The binder covers a largely helical face of a DUF1465 family protein from Pseudomonadota, where methionines, leucines and alanines form a nonpolar strip bordered by charged residues and loops. The binder is a 66-residue minibinder that lays two helices along this strip.

Target sequence: MTDLDVTFRDERDWVSFGQSYVSSEPFKALFREGMALVEETAAYLDGDGREESRLISRDAQLGYAAESMRLTTLLMQTASWLLVQRAVAEGEITPGQALEEKTRVRLAEPDAARFDLAALPLRLQDLMMRTRRLHARIMHLDALVADERPTPVPRESPVALQRDLLLSAFGTPH

Starting binder sequence: PLEFVPEANGFFYEMADILERSERGDGSAKSIADEFKDALARFEVLADVAAVEIEREEDELDHNHN

Folding the sequences together gives this model.
């Protein structure tokens, strides 16, 4: 696989890029971050979150329910995306199949709430913020991967293309 | 909280188990992704119901107080 064709190839370039990207340390860290958030959120909502939600005001309890459902939805969508990318990288589905399966990934930010978000338990607020940040990074990365017009692969350095994609996804500016 | 919380916890444990198996390499990556997608789809039905109930309760509070 060290002998790449000079002419750009749509499917082969995307698969090779995807496999390199999924093997990258930034992607592995992103995957672990998603895993940790899932486990931490589950432990909170099943544990201390039950008690904390009962101690807040009735209006805040509606906010707790709405935001916990939104948090869970966003978190699970990002996890689903990560698993699909792993399947692409392992050659078990095509990039085109992955595009069809990712149609539910959202870019929109949550609207302003009708309740005081500061009245929600602090641990829920932390989980919400971390999940929204992760989800935004996934949305950005998904948009780059979904671009069907391939970016010309630099003949000198395929690593530079991967680096640009990762930097864009993690919000590190040049 | 609304009555969805106990059912949502079950989905969390199911989904966390799927992710753990993925980290261990248990099963194919496609099988894992498909299983998680199915669990997410079932959770999203619950979330839609909860969203309607929350909106209805919020609307009642607005009418009763203002």
């Amino acid at each position: 696989m060290t002998d790449l064709d000079v002419t750009f190839r749509d499917e082969r370039d995307w698969v090779s890029f995807g496999q390199s990207y999924v093997s990258s340390e930034p992607f592995k860290a992103l995957f672990r971050e998603g895993m940790a958030l899932v486990e931490e959120t589950a432990a909170y909502l099943d544990g201390d979150g039950r008690e904390e939600s009962r101690l807040i005001s009735r209006d805040a309890q509606l906010g707790y329910a709405a935001e916990s459902m939104r948090l869970t939805t966003l978190l699970m969508q990002t996890a689903s995306w990560l698993l699909v990318q792993r399947a692409v990288a392992e050659g078990e589905i095509t990039p085109g199949q992955a595009l069809e399966e990712k149609t539910r990934v959202r870019l929109a930010e949550p609207d302003a709430a009708r309740f005081d978000l500061a009245a929600l338990p602090l641990r829920l607020q932390d989980l919400m913020m971390r999940t929204r940040r992760l989800h935004a990074r996934i949305m950005h990365l998904d948009a780059l991967v979904a671009d069907e017009r391939p970016t010309p692969v630099p003949r000198e350095s395929p690593v530079a293309l991967q680096r640009d994609l990762l930097l864009s996804a993690f919000g590190t500016p040049h | 909280p609304l009555e969805f919380v106990p059912e949502a916890n079950g989905f969390f444990y199911e989904m966390a188990d799927i992710l753990e198996r993925s980290e261990r390499g248990d099963g194919s990556a496609k099988s894992i992704a498909d299983e998680f997608k199915d669990a997410l789809a079932r959770f999203e039905v619950l979330a839609d119901v909860a969203a309607v109930e929350i909106e209805r309760e919020e609307d009642e509070l607005d009418h009763n107080h203002n």

All structures and effects on binding are computed, not measured. Each design changes the incumbent, the best binder so far, which is initially the starting sequence.

## Design 1: Leu46→Ile

Given Leu46→Ile, the variant is expected to equal the incumbent in binding the target. Either side chain, on the binder's second helix, only grazes target Met69, so moving the branch point probably matters little. Leu46 stays.

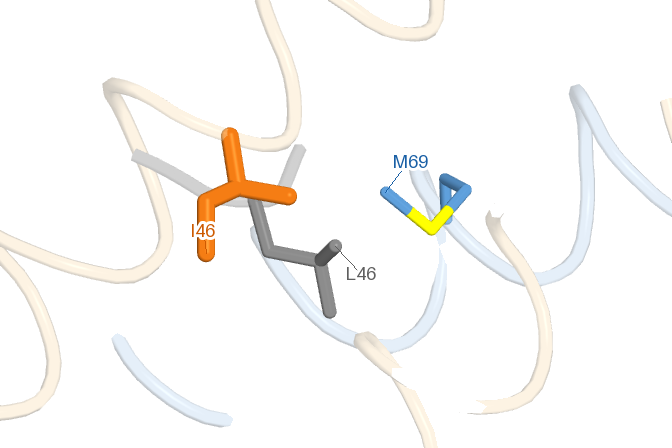
Leu46→Ile beside target Met69, with the old side chain gray, the new one orange and the target residue blue. These views use one predicted model apiece and draw its polar contacts as dashes; only those that persist from model to model count as bonds in the text.

## Design 2: Ala50→Trp

The prediction is that Ala50→Trp leaves binding about unchanged. Tryptophan rests against target Met69, as alanine does at this second-helix position. The much larger ring finds no additional partner, and the change is dropped.

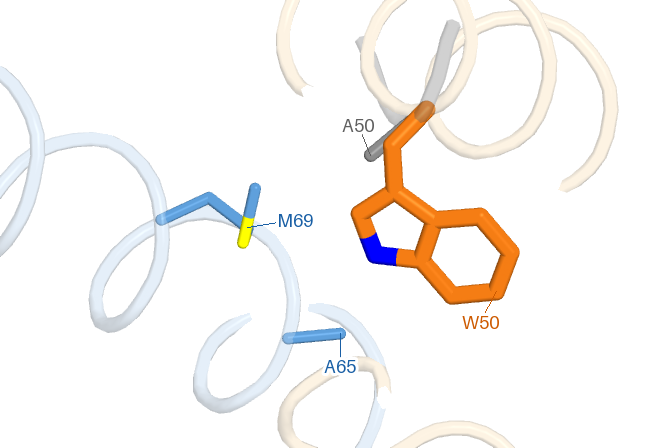
Ala50→Trp with target Ala65 and Met69.

## Design 3: Met15→Leu/Leu40→Ile

Here Met15→Leu/Leu40→Ile is examined, and predicted binding is greatly diminished. In the incumbent, both residues meet target Met76, one from each helix. Leu15 leaves it for target Val38, while Ile40 keeps it but trades target Gln77 for Val105. Nearby binder phenylalanines also switch partners. Disturbed packing around Met76 is a plausible cause, though neither change can be blamed alone. Both are discarded.

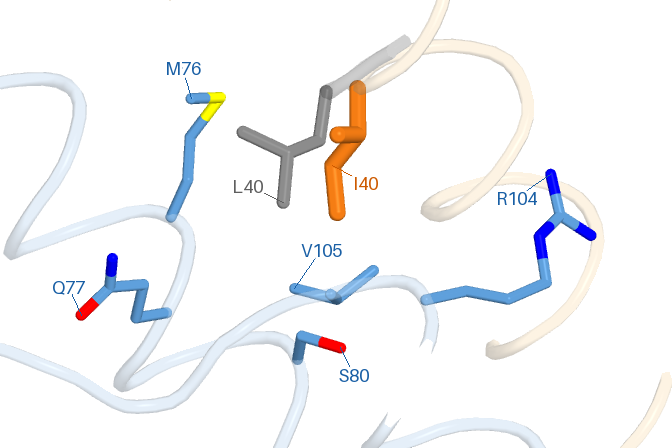
Leu40→Ile with target Met76, Gln77, Ser80, Arg104 and Val105.

## Design 4: Phe4→Tyr

In the Phe4→Tyr variant, predicted recognition of the target is about equal to the incumbent's. Early in the first helix, phenylalanine lies against target Ala65 and Met69, whereas tyrosine merely brushes Met69. That packing therefore seems to contribute little. Phe4 remains.

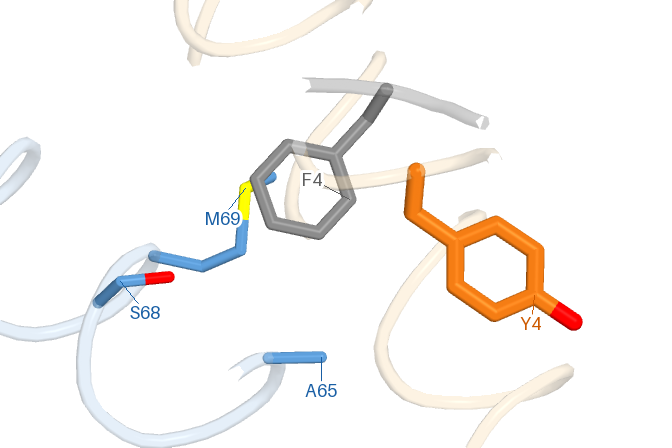
Phe4→Tyr with target Ala65, Ser68 and Met69.

## Design 5: Val5→Ile/Phe12→Tyr

Val5→Ile/Phe12→Tyr in the binder's first helix is expected to leave affinity essentially intact. Ile5 reaches target Tyr64 and Ala65, where valine has no steady contact. Phe12 sits among target Thr41, Ala42, Thr72 and Met76; tyrosine gives up Met76, adds Val38, Leu45 and Leu75, and hydrogen-bonds to Thr72. The cost of burying a hydroxyl may offset these gains. Neither change is kept.

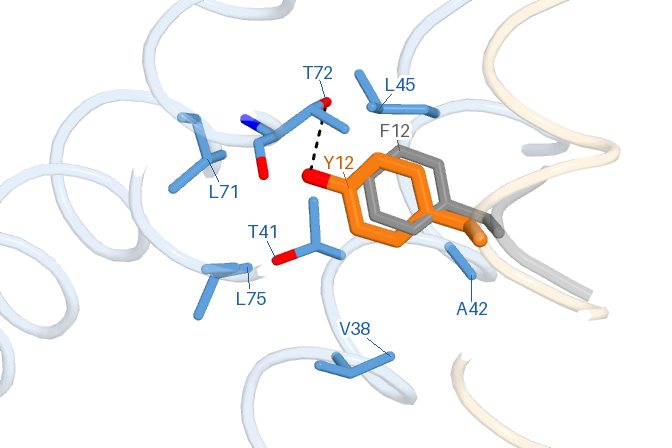
Phe12→Tyr among target Val38, Thr41, Ala42, Leu45, Thr72 and Leu75.

## Design 6: Glu58→Leu

Following Glu58→Leu, the target is predicted to be bound about as well as by the incumbent. Late in the second helix, a salt bridge to target Arg114 gives way to packing against target Leu62, Arg114 and Phe115. Binder Asp59 takes over the bridge, which may make the glutamate dispensable. The incumbent stands.

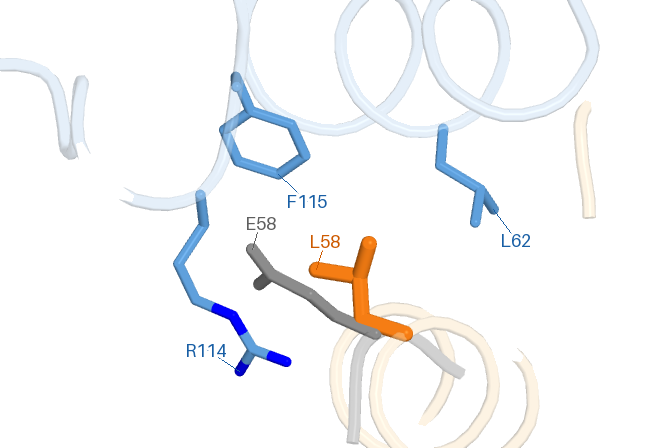
Glu58→Leu with target Leu62, Arg114 and Phe115.

## Design 7: Asn9→Val

Given Asn9→Val, the variant is expected to surpass the incumbent in binding. The first-helix asparagine hydrogen-bonds to target Asp46. Valine forfeits that bond but touches both Asp46 and neighboring Leu45, and binder Val5 settles against target Tyr64 and Ala65. Nonpolar packing apparently suits this spot better than a hydrogen bond for which water competes. This design becomes the incumbent.

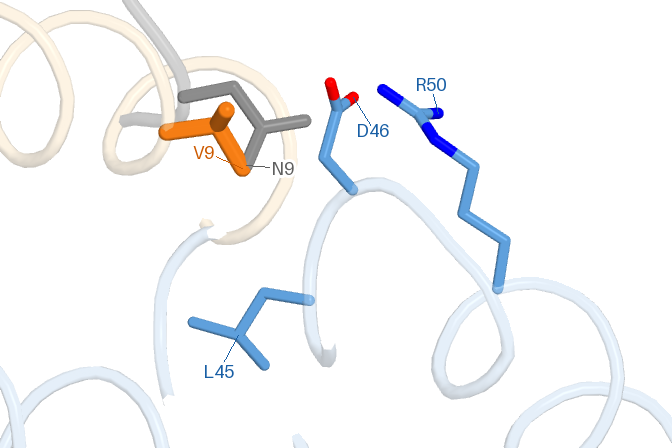
Asn9→Val with target Leu45, Asp46 and Arg50.

## Design 8: Ala29→Ile

The prediction is that Ala29→Ile weakens binding. At the start of the second helix, alanine nestles against target Ala87 and Glu90, with a backbone hydrogen bond to Glu92. Isoleucine preserves these and adds packing with target Arg86 and Glu92, while binder Ser22 switches to a backbone hydrogen bond with Arg86. The contacts do not clearly explain the loss. Ala29 stays.

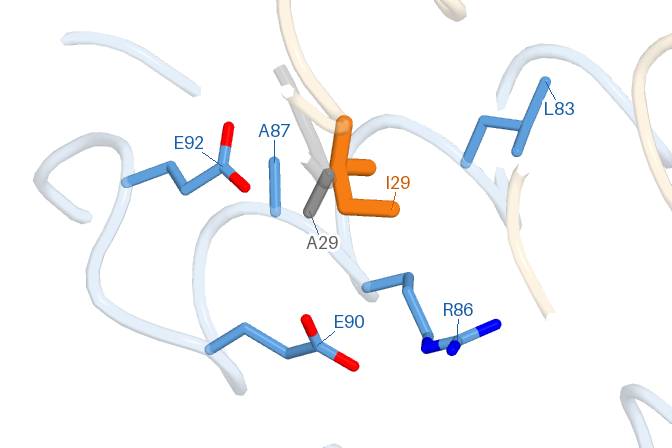
Ala29→Ile with target Leu83, Arg86, Ala87, Glu90 and Glu92.

## Design 9: Phe43→Tyr

Here Phe43→Tyr is examined, and modelled binding is largely unaffected. Both rings, midway along the second helix, cover target Met69, Thr72, Thr73 and Met76. The hydroxyl adds hydrogen bonds to Thr73 and the Met69 backbone, which perhaps only repay its removal from water. Phe43 is retained.

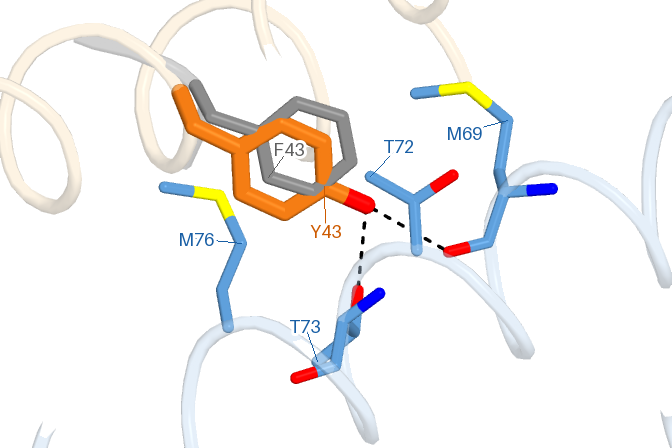
Phe43→Tyr with target Met69, Thr72, Thr73 and Met76.

## Design 10: Ala47→Val

In the Ala47→Val variant, predicted recognition is poorer than in the incumbent. Alanine scarcely reaches target Met69, and valine makes fuller contact. Its β-branched side chain is less suited to a helix, however, and may strain the binder's second helix by more than the contact is worth. The change is dropped.

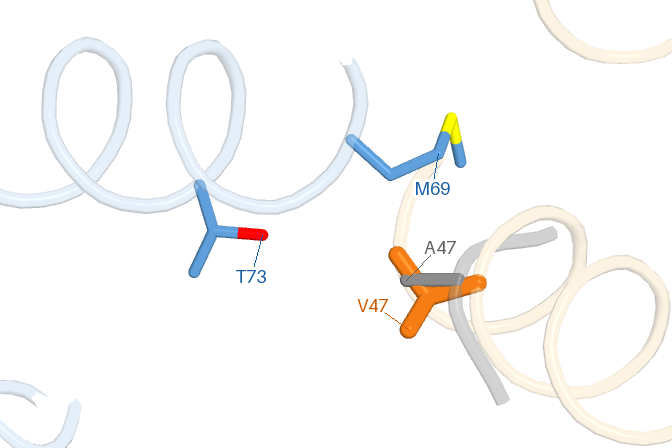
Ala47→Val with target Met69 and Thr73.

## Design 11: Glu58→Ala

Glu58→Ala in the binder is expected to raise affinity. In this incumbent, the glutamate lies against target Phe115 without a salt bridge. Alanine meets both Arg114 and Phe115, and the binder's N-terminal residues gain contacts with target Ser53, Leu62 and Tyr64. Since leucine is neutral here, albeit in an earlier background, small size may count for more than loss of charge. Ala58 is carried forward with Val9.

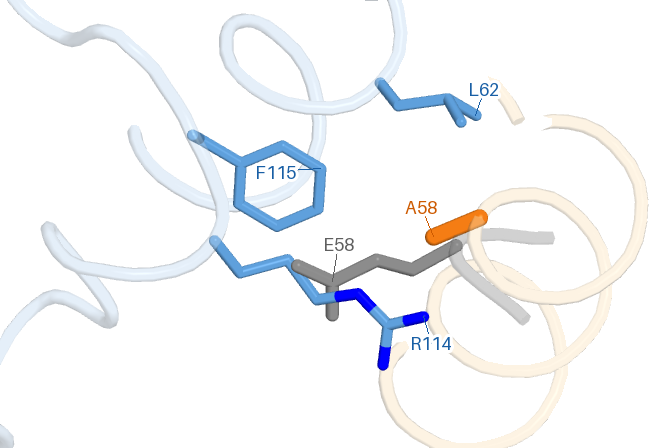
Glu58→Ala with target Leu62, Arg114 and Phe115.

## Design 12: Lys37→Asp/Leu40→Met

Following Lys37→Asp/Leu40→Met, the target is predicted to be held about as well as by the incumbent. On the second helix, Asp37 loses the lysine's salt bridge to target Glu101, while Met40 keeps target Met76 and adds Ser80. The effects may each be small or may cancel. Neither change is adopted.

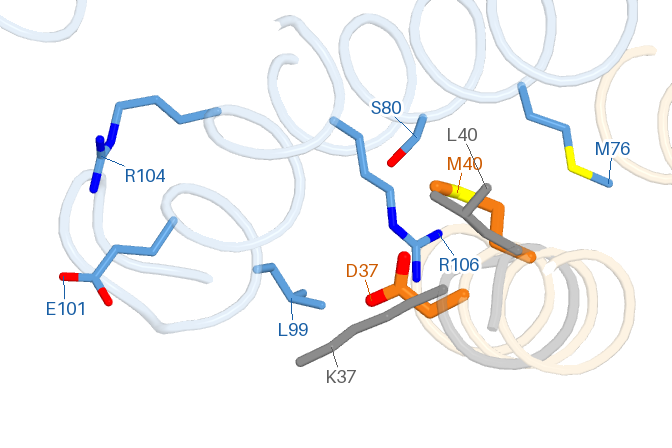
Lys37→Asp/Leu40→Met with target Met76, Ser80, Glu101 and nearby residues.

## Design 13: Phe12→Leu

Given Phe12→Leu, the variant is expected to match the incumbent in binding. Leucine holds on to target Thr41, Ala42 and Thr72 but loses the ring's contacts with Val38 and Leu75, and binder Ala8 now meets Thr72. An aromatic ring appears unnecessary here, but with no gain the incumbent stands.

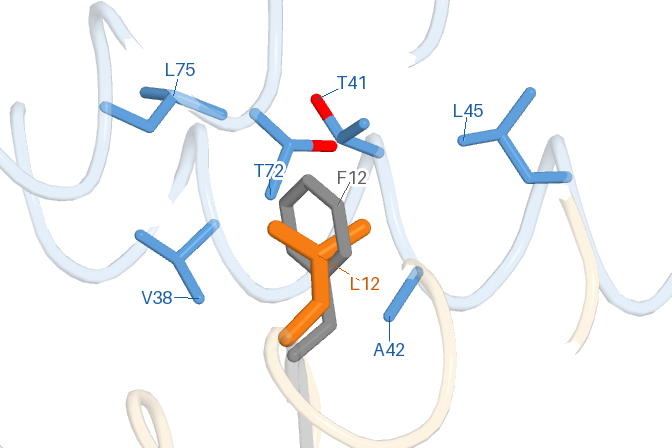
Phe12→Leu among target Val38, Thr41, Ala42, Leu45, Thr72 and Leu75.

## Design 14: Val9→Ala

The prediction is that Val9→Ala weakens binding sharply. Alanine loses target Leu45 and only skims Asp46, and binder Leu2 parts from target Ser53, Gln61 and Tyr64. Taken with the asparagine result, this suggests that position 9 needs nonpolar bulk to seat the start of the first helix. Val9 stays.

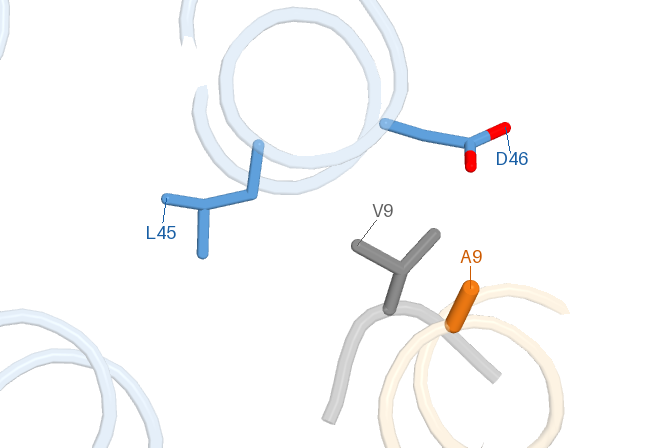
Val9→Ala with target Leu45 and Asp46.

## Design 15: Tyr13→Arg

Here Tyr13→Arg is examined, and computed binding is diminished. The first-helix tyrosine both leans on target Asp46 and hydrogen-bonds to it. Arginine substitutes a salt bridge, while binder Leu2 and Val5 lose some packing. A flexible charge pair seems a poor replacement for the rigid ring, and Tyr13 is retained.

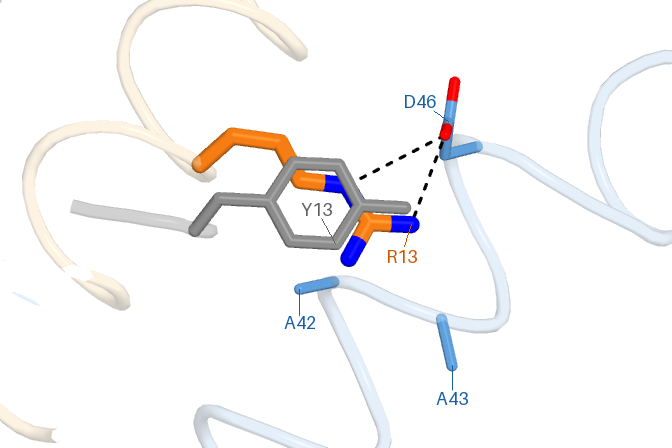
Tyr13→Arg with target Ala42, Ala43 and Asp46.

## Design 16: Phe12→Leu/Phe36→Gly

In the Phe12→Leu/Phe36→Gly variant, predicted recognition is improved over the incumbent. On the second helix, Phe36 covers target Met76, Ala79, Ser80 and Leu83, whereas glycine only grazes the last two. Leu12 now keeps all of the phenylalanine's partners, including target Val38 and Leu75, and binder Val5, Ala8 and Met15 gain contacts.

Because Phe12→Leu alone is neutral, the gain points to Phe36→Gly, at least alongside Leu12. Removing the ring may let the first helix settle closer to the target. Both changes are carried forward.

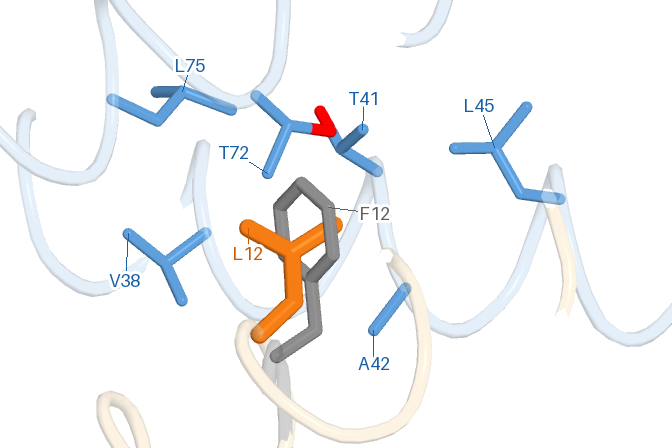
Phe12→Leu with target Val38, Thr41, Ala42, Leu45, Thr72 and Leu75.

## Design 17: Ala29→His

Ala29→His in the binder is expected to leave affinity about the same. Histidine keeps alanine's contacts and adds packing with target Arg86 and Glu92, while binder Ser28 loses its hydrogen bond to Glu92. Bulk is tolerated in this background, so isoleucine's penalty may reflect β-branching more than size. Ala29 remains.

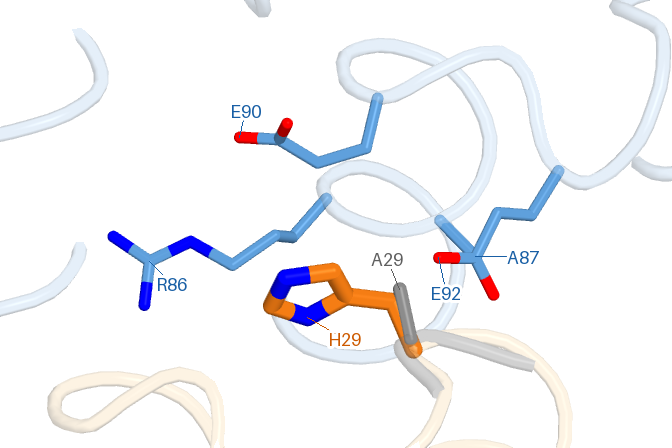
Ala29→His with target Arg86, Ala87, Glu90 and Glu92.

## Design 18: Ser31→Glu

Following Ser31→Glu, the target is predicted to be bound about as well as before. Neither side chain at this second-helix position makes steady contact with the target, so the new charge probably faces solvent. The change is not kept.

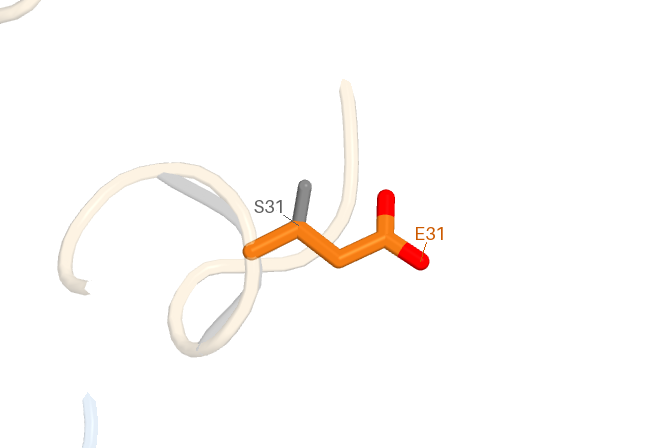
Ser31→Glu, with no target residue close enough to be drawn.

## Design 19: Phe11→Leu

Given Phe11→Leu, the variant is expected to equal the incumbent in binding. The first-helix ring rests on target Met76, which leucine hardly reaches. Binder Ala8 gains target Met69 as binder Val5 loses target Ser68. The ring's contact appears dispensable, but the incumbent stands.

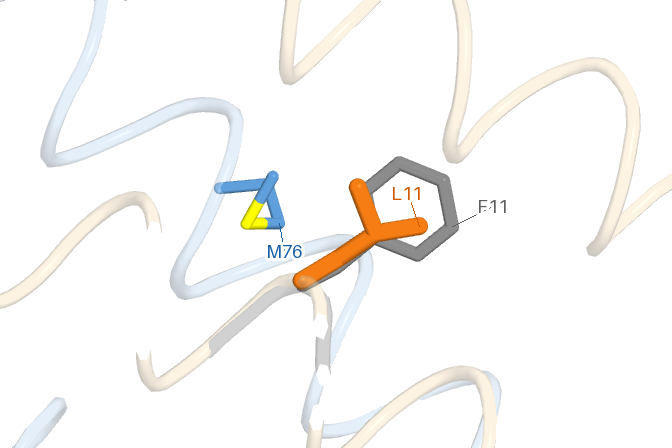
Phe11→Leu with target Met76.

## The resulting binder

Design 16 is the best overall. It carries Asn9→Val/Phe12→Leu/Phe36→Gly/Glu58→Ala and is predicted to bind far better than the starting design, with a confidently modelled interface.

Final binder sequence: PLEFVPEAVGFLYEMADILERSERGDGSAKSIADEGKDALARFEVLADVAAVEIEREADELDHNHN

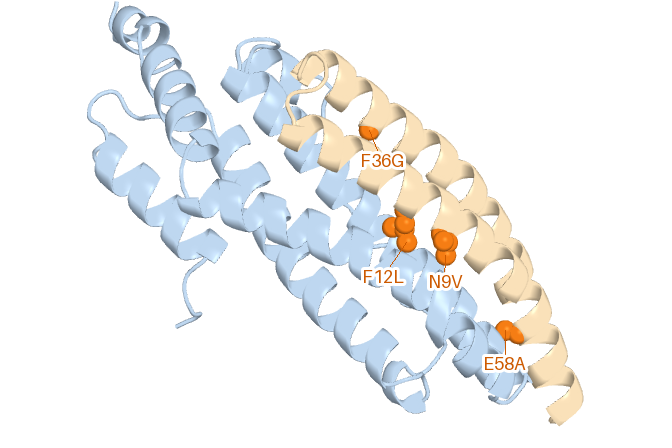
The final complex, with the target pale blue, the binder pale orange and side chains that differ from the start as orange spheres.

## What the target wants from a binder

The predictions favor closely fitted nonpolar packing. On the binder's first helix, position 9 does best with valine against target Leu45, and position 13 with tyrosine against target Asp46. Position 12 accepts leucine or an aromatic ring between target Ala42 and Thr72. Binder Met15, Leu40 and Phe43 surround target Met76, while binder Leu19, never varied, extends the packing to target Met35 and Leu83. Small residues are favored at binder position 58 and, alongside Leu12, at 36. Hydrogen bonds to target Glu92 and salt bridges to target Arg114 line the edges.

The predictions disfavor alanine or asparagine at binder position 9, arginine at 13, the β-branched residues tried at 29 and 47, and the pair Met15→Leu/Leu40→Ile. Extra bulk and added hydrogen bonds bring no predicted gain in themselves; the favored side chains appear to be those that let both helices sit snugly on the target.